The binder covers a mostly helical surface of a bacterial phage gp6-like head-tail connector protein, where a nonpolar patch of phenylalanine, leucine, valine and glycine is bordered by charged residues. It is a 93-residue minibinder that meets this surface with strands and loops. All structures and binding outcomes here come from computed models of the complex, not from measurement.

Target sequence: MNGKPVSTEEFKKFLNLEGIDLDEDALELTLDAAISYCNKRNETEYTKDNCPKEVRLAILGLATHYFENRTGDASQSQTVVLKGVDRLLDIAREKISL

Starting binder: SMFGFEFRVDGKTVTQLGEDNIDDDDAEIDASVEIDEDGYFIVYIDGVEYPQDLSINDAKNNTAMVPMEDEDKDLSFLLMLFPDGTLRLIIAQ

Each variant edits the best binder so far, called the reference, and is compared with it.

## N62D and E69R

Binder Asn62, in a loop, hydrogen-bonds to the backbone of target Ser77, while binder Glu69 pairs with target Lys95 near target Glu54. Is binding better after N62D and E69R, or not?

Not better; it is predicted to be about the same, so the reference stays. Asp62 touches Ser77 without the hydrogen bond. Arg69 pairs with Glu54 but sits near target Lys53 and Lys95, probably trading one repulsion for another.

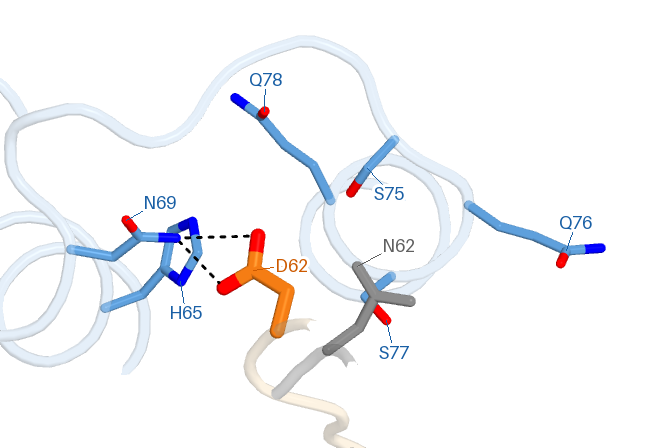
N62D near target Gln76 and Ser77, with the old side chain gray, the new one orange and target residues blue. Each close-up shows one of several predicted models, with close polar atoms joined by dashes; the text goes by what most predictions agree on, which may be fewer bonds.

## G4M and D24Q

Binder Gly4, on a strand, grazes target Phe14, and the binder's loop residue Asp24 forms a salt bridge with target Lys13. Do G4M and D24Q leave binding increased, decreased or unchanged?

Decreased, in the prediction. Met4 rests against Phe14, and Gln24 touches Lys13 without a charge to pair with it. The lost salt bridge or the added bulk could be responsible.

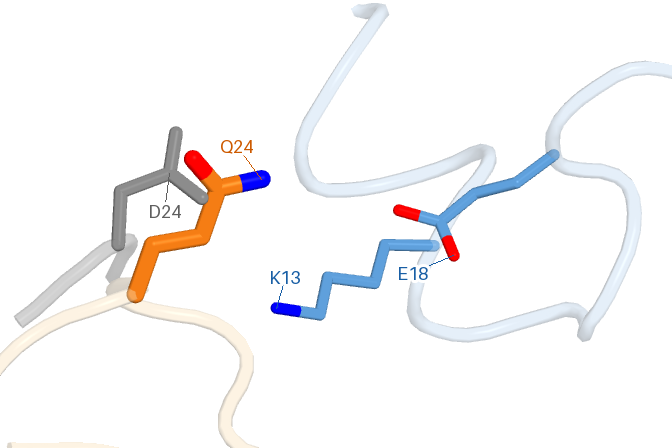
D24Q beside target Lys13 and Glu18.

## E69R

On its strand, binder Glu69 is attracted to target Lys95 and repelled by target Glu54. Does binding rise after E69R alone?

No, predicted binding stays flat. Arg69 bridges to Glu54 and touches target Ile91, but faces target Lys53 and Lys95. With both charges nearby, this edge seems to offer either sign a similar bargain.

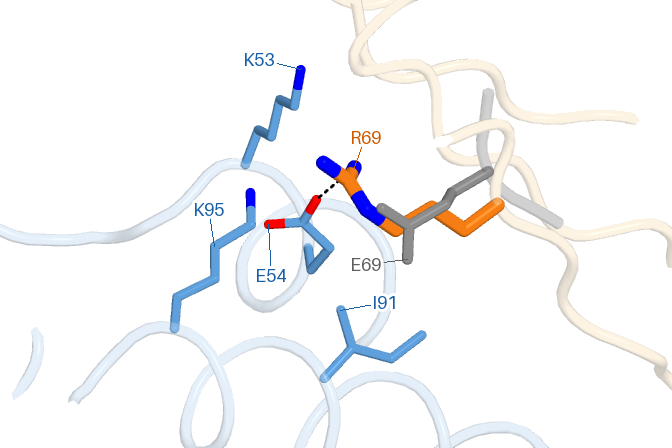
E69R among target Lys53, Glu54, Ile91 and Lys95.

## D23E and R88I

The binder's loop residue Asp23 pairs with target Arg56 near target Glu10. Its strand residue Arg88 lies against target Phe14, hydrogen-bonds to that backbone and pairs with target Glu68. Should D23E and R88I go into an affinity-maturation round?

No; they seem to undermine modelled binding. Neither new residue holds a steady contact, and the binder shifts on the target. The lost polar links may have set its position, though their separate shares are unknown.

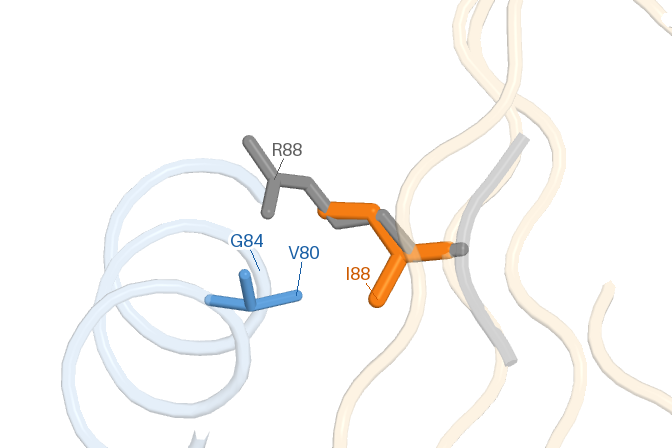
R88I with target Val80 and Gly84, the old binder laid onto the new pose.

## E69Q

Binder Glu69 still has its salt bridge to target Lys95. Is binding better after E69Q removes the charge, or not?

Not better; the prediction is essentially unchanged. Gln69 leans on target Ile91. Losing an attraction together with the repulsion from target Glu54 plausibly evens out.

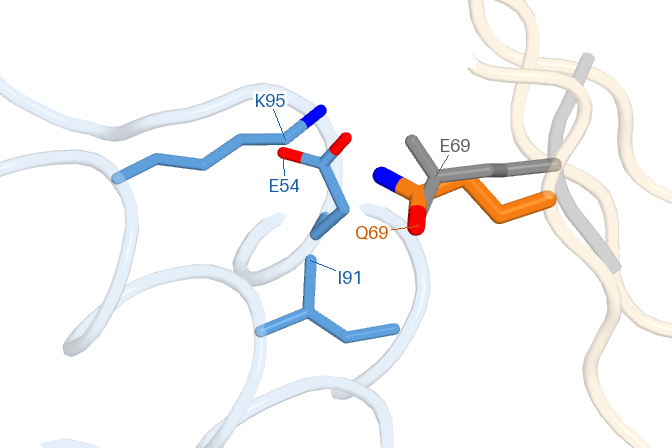
E69Q beside target Glu54, Ile91 and Lys95.

## I90A

Binder Ile90 projects from a strand onto target Phe14, Leu57 and Leu60. Is binding increased, decreased or unchanged by I90A?

Increased, as computed, and this variant becomes the reference. Of those partners, Ala90 keeps only Phe14, so the contacts alone do not explain the gain. Perhaps a small nonpolar side chain lets the strand settle more comfortably.

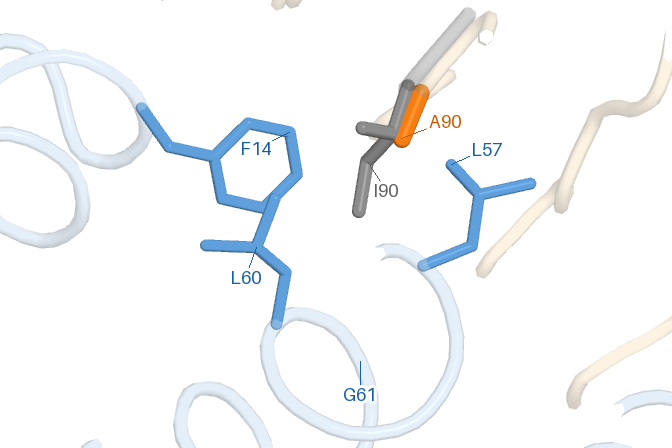
I90A facing target Phe14, Leu57, Leu60 and Gly61.

## A90E

Binder Ala90 now touches just target Phe14. Does binding rise after A90E?

No, it is predicted to fall. Glu90 also reaches target Leu57 and Leu60 and hydrogen-bonds to the backbone of target Gly61. Burying a larger, acidic group among nonpolar residues probably costs more than these contacts repay.

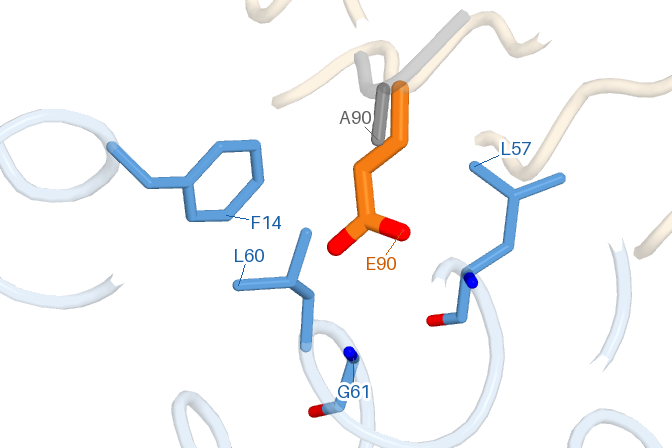
A90E with target Phe14, Leu57, Leu60 and Gly61.

## A90M

Methionine offers a flexible, uncharged chain where binder Ala90 meets target Phe14. Does A90M belong in an affinity-maturation round?

No; it appears to weaken binding in the model. Met90 touches target Phe14, Leu57 and Leu60, as isoleucine does. That suggests bulk is a burden here even without charge.

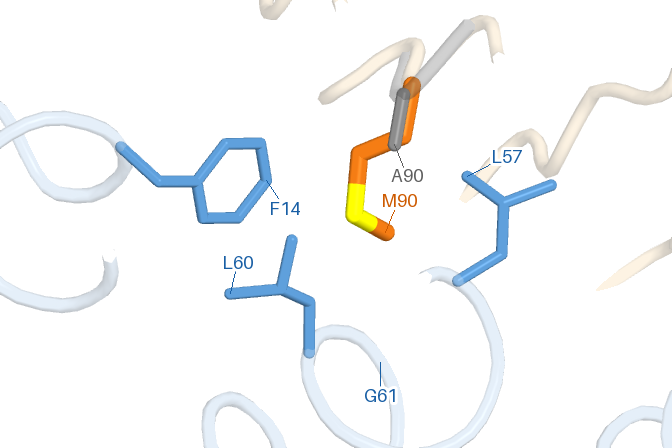
A90M with target Phe14, Leu57, Leu60 and Gly61.

## L78F

Binder Leu78, on another strand, rests against target Leu88. Is binding better after L78F, or not?

Better, yes, by prediction, and L78F joins I90A in the reference. Phe78 instead contacts target Phe14, Leu57 and Gly61. Binder Met80 gains target His65 and Val81, although binder Arg88 loses its salt bridge. Glycine leaves an open spot on a helix, which may suit the broad aromatic ring.

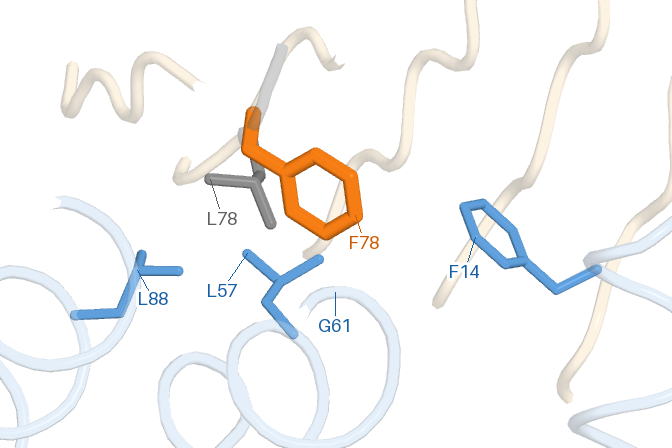
L78F among target Phe14, Leu57, Gly61 and Leu88.

## A90S

Serine adds only a hydroxyl to the methyl that binder Ala90 sets against target Phe14. Does A90S increase binding, decrease it or leave it unchanged?

It decreases predicted binding. Ser90 still touches Phe14, while binder Glu6 loses a hydrogen bond to target Asn16. The hydroxyl finds no target partner, so being small is probably insufficient without being nonpolar.

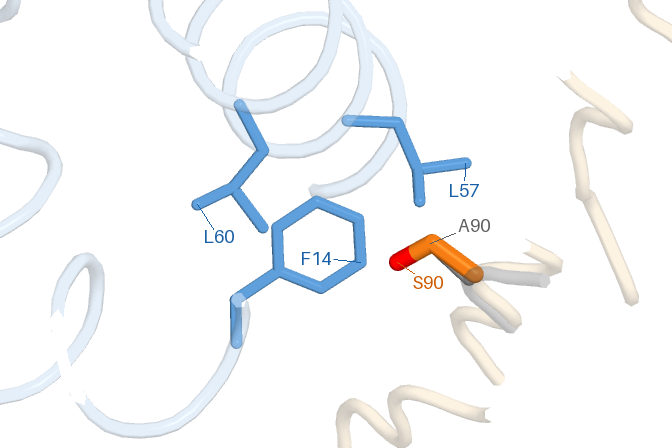
A90S beside target Phe14, Leu57 and Leu60.

## G18A and D20V

Binder Gly18 has no steady target contact, and Asp20, on the same strand, lies near the like charge of target Glu18. Does binding rise after G18A and D20V?

Yes, modelled binding rises, and both edits enter the reference. Ala18 brushes target Asn16, Val20 lies against target Lys13, and binder Phe78 gains target Leu60. Relieving repulsion and covering lysine's hydrocarbon stem may help, but neither edit can be credited alone.

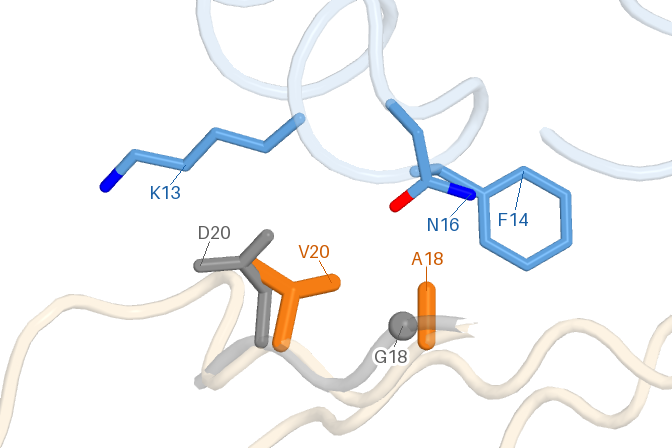
G18A and D20V near target Lys13, Phe14 and Asn16.

## M80N

From its strand, binder Met80 spans target Gly61, Thr64, His65 and Val81. Should M80N be taken into affinity maturation?

No; it seems to erode predicted binding. Asn80 makes no lasting contact, and binder Phe78 loses target Leu60. Asparagine is likely too short and polar to fill this space.

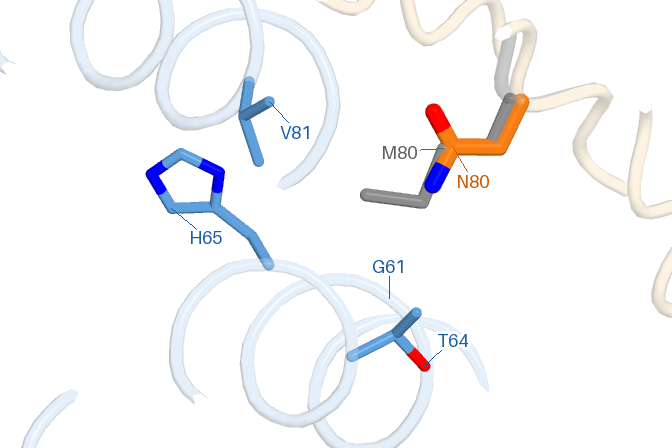
M80N facing target Gly61, Thr64, His65 and Val81.

## A90F

Binder Ala90 touches the aromatic target residue Phe14. Is binding better once A90F adds another ring, or not?

It is not; the prediction is far worse. Phe90 gains no partner beyond Phe14, while binder Phe78 loses target Leu60 and binder Met80 loses target His65. The ring may wedge its neighbours away from the surface.

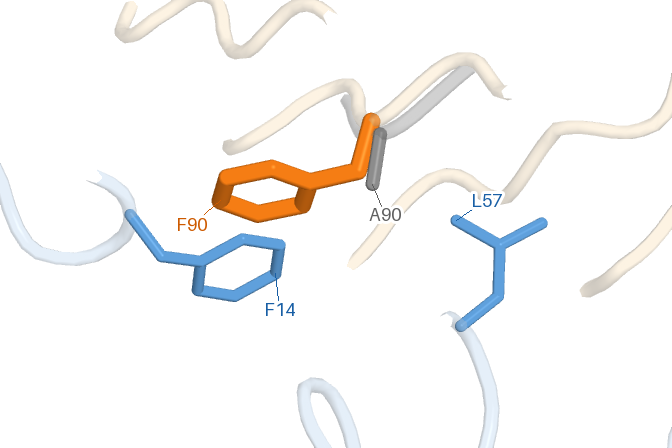
A90F beside target Phe14 and Leu57.

## I22A and F77V

The binder's loop residue Ile22 contacts target Glu10 and Phe14, while its strand residue Phe77 only skims target Leu57. Is binding increased, decreased or unchanged after I22A and F77V?

Decreased, according to the model. Ala22 keeps only Phe14, Val77 lightly touches target Leu57 and Leu88, and binder Met80 and Phe82 both lose target Thr64. Either thinner loop packing or altered support for the strand could account for this.

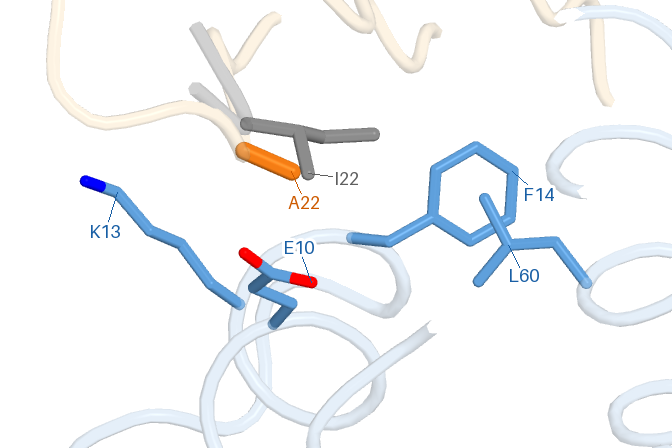
I22A with target Glu10, Lys13, Phe14 and Leu60.

## V20F

Binder Val20 sits against target Lys13. Does binding rise after V20F?

No, computed binding stays about level, and valine remains. Phe20 reaches target Lys13, Phe14 and Asn16, yet the extra contacts bring no clear benefit. This position apparently accepts nonpolar side chains of either size.

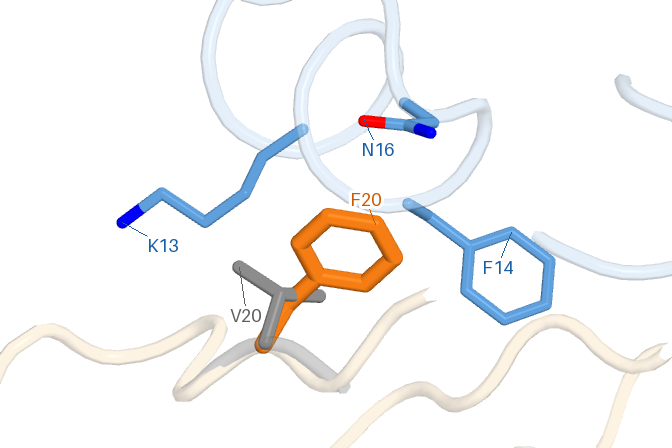
V20F near target Lys13, Phe14 and Asn16.

## A90I

Binder Ala90 shares target Phe14 with binder Phe78. Should A90I, which restores the starting residue, go into an affinity-maturation round?

No; it is predicted to undermine binding severely. Ile90 regains target Leu57 and Leu60, but Phe78 loses Phe14 and Leu60. The two side chains seem to compete for one patch, which may explain why isoleucine costs more here than alongside binder Leu78.

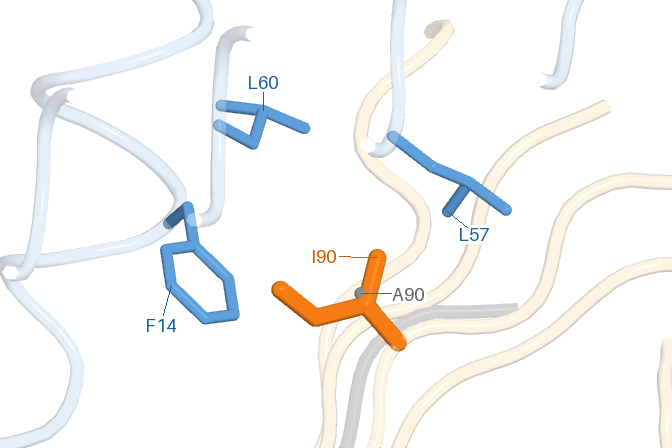
A90I facing target Phe14, Leu57 and Leu60.

## What the target asks of a binder

The best design overall carries G18A, D20V, L78F and I90A. Its interface is modelled with confidence, and it is predicted to bind far better than the start.

Final binder: SMFGFEFRVDGKTVTQLAEVNIDDDDAEIDASVEIDEDGYFIVYIDGVEYPQDLSINDAKNNTAMVPMEDEDKDLSFFLMLFPDGTLRLAIAQ

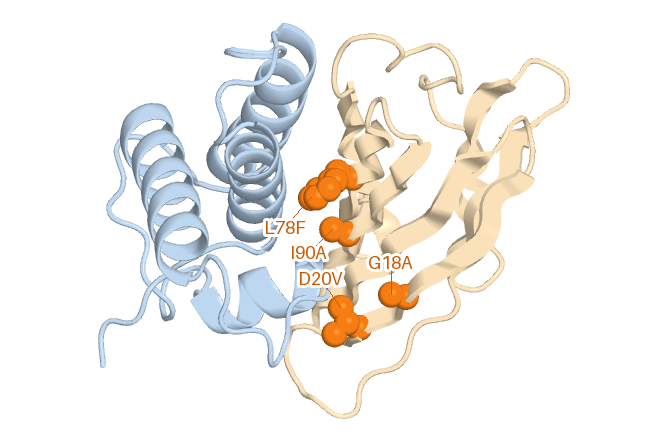
The final complex, with the target pale blue, the binder pale orange and side chains that differ from the start as orange spheres.

The predictions favor a nonpolar centre with large and small side chains fitted together. Binder Phe78 covers target Phe14, Leu57, Leu60 and Gly61, and a long nonpolar residue at binder position 80 extends the cover toward target His65 and Val81. Binder position 90 does best with alanine, as every larger or more polar residue tried fares worse. Binder Met2, Met65, Pro67 and Phe82 add packing, though no variant tests them.

Around the rim, the predictions favor valine or phenylalanine at binder position 20, with alanine at 18. They also support keeping binder Ile22, Asp23, Asp24 and Arg88, on evidence from paired edits only. Charge at binder position 69 matters little. The things to avoid are crowding position 90, placing polar groups in the centre, and assuming that more contacts mean stronger predicted binding.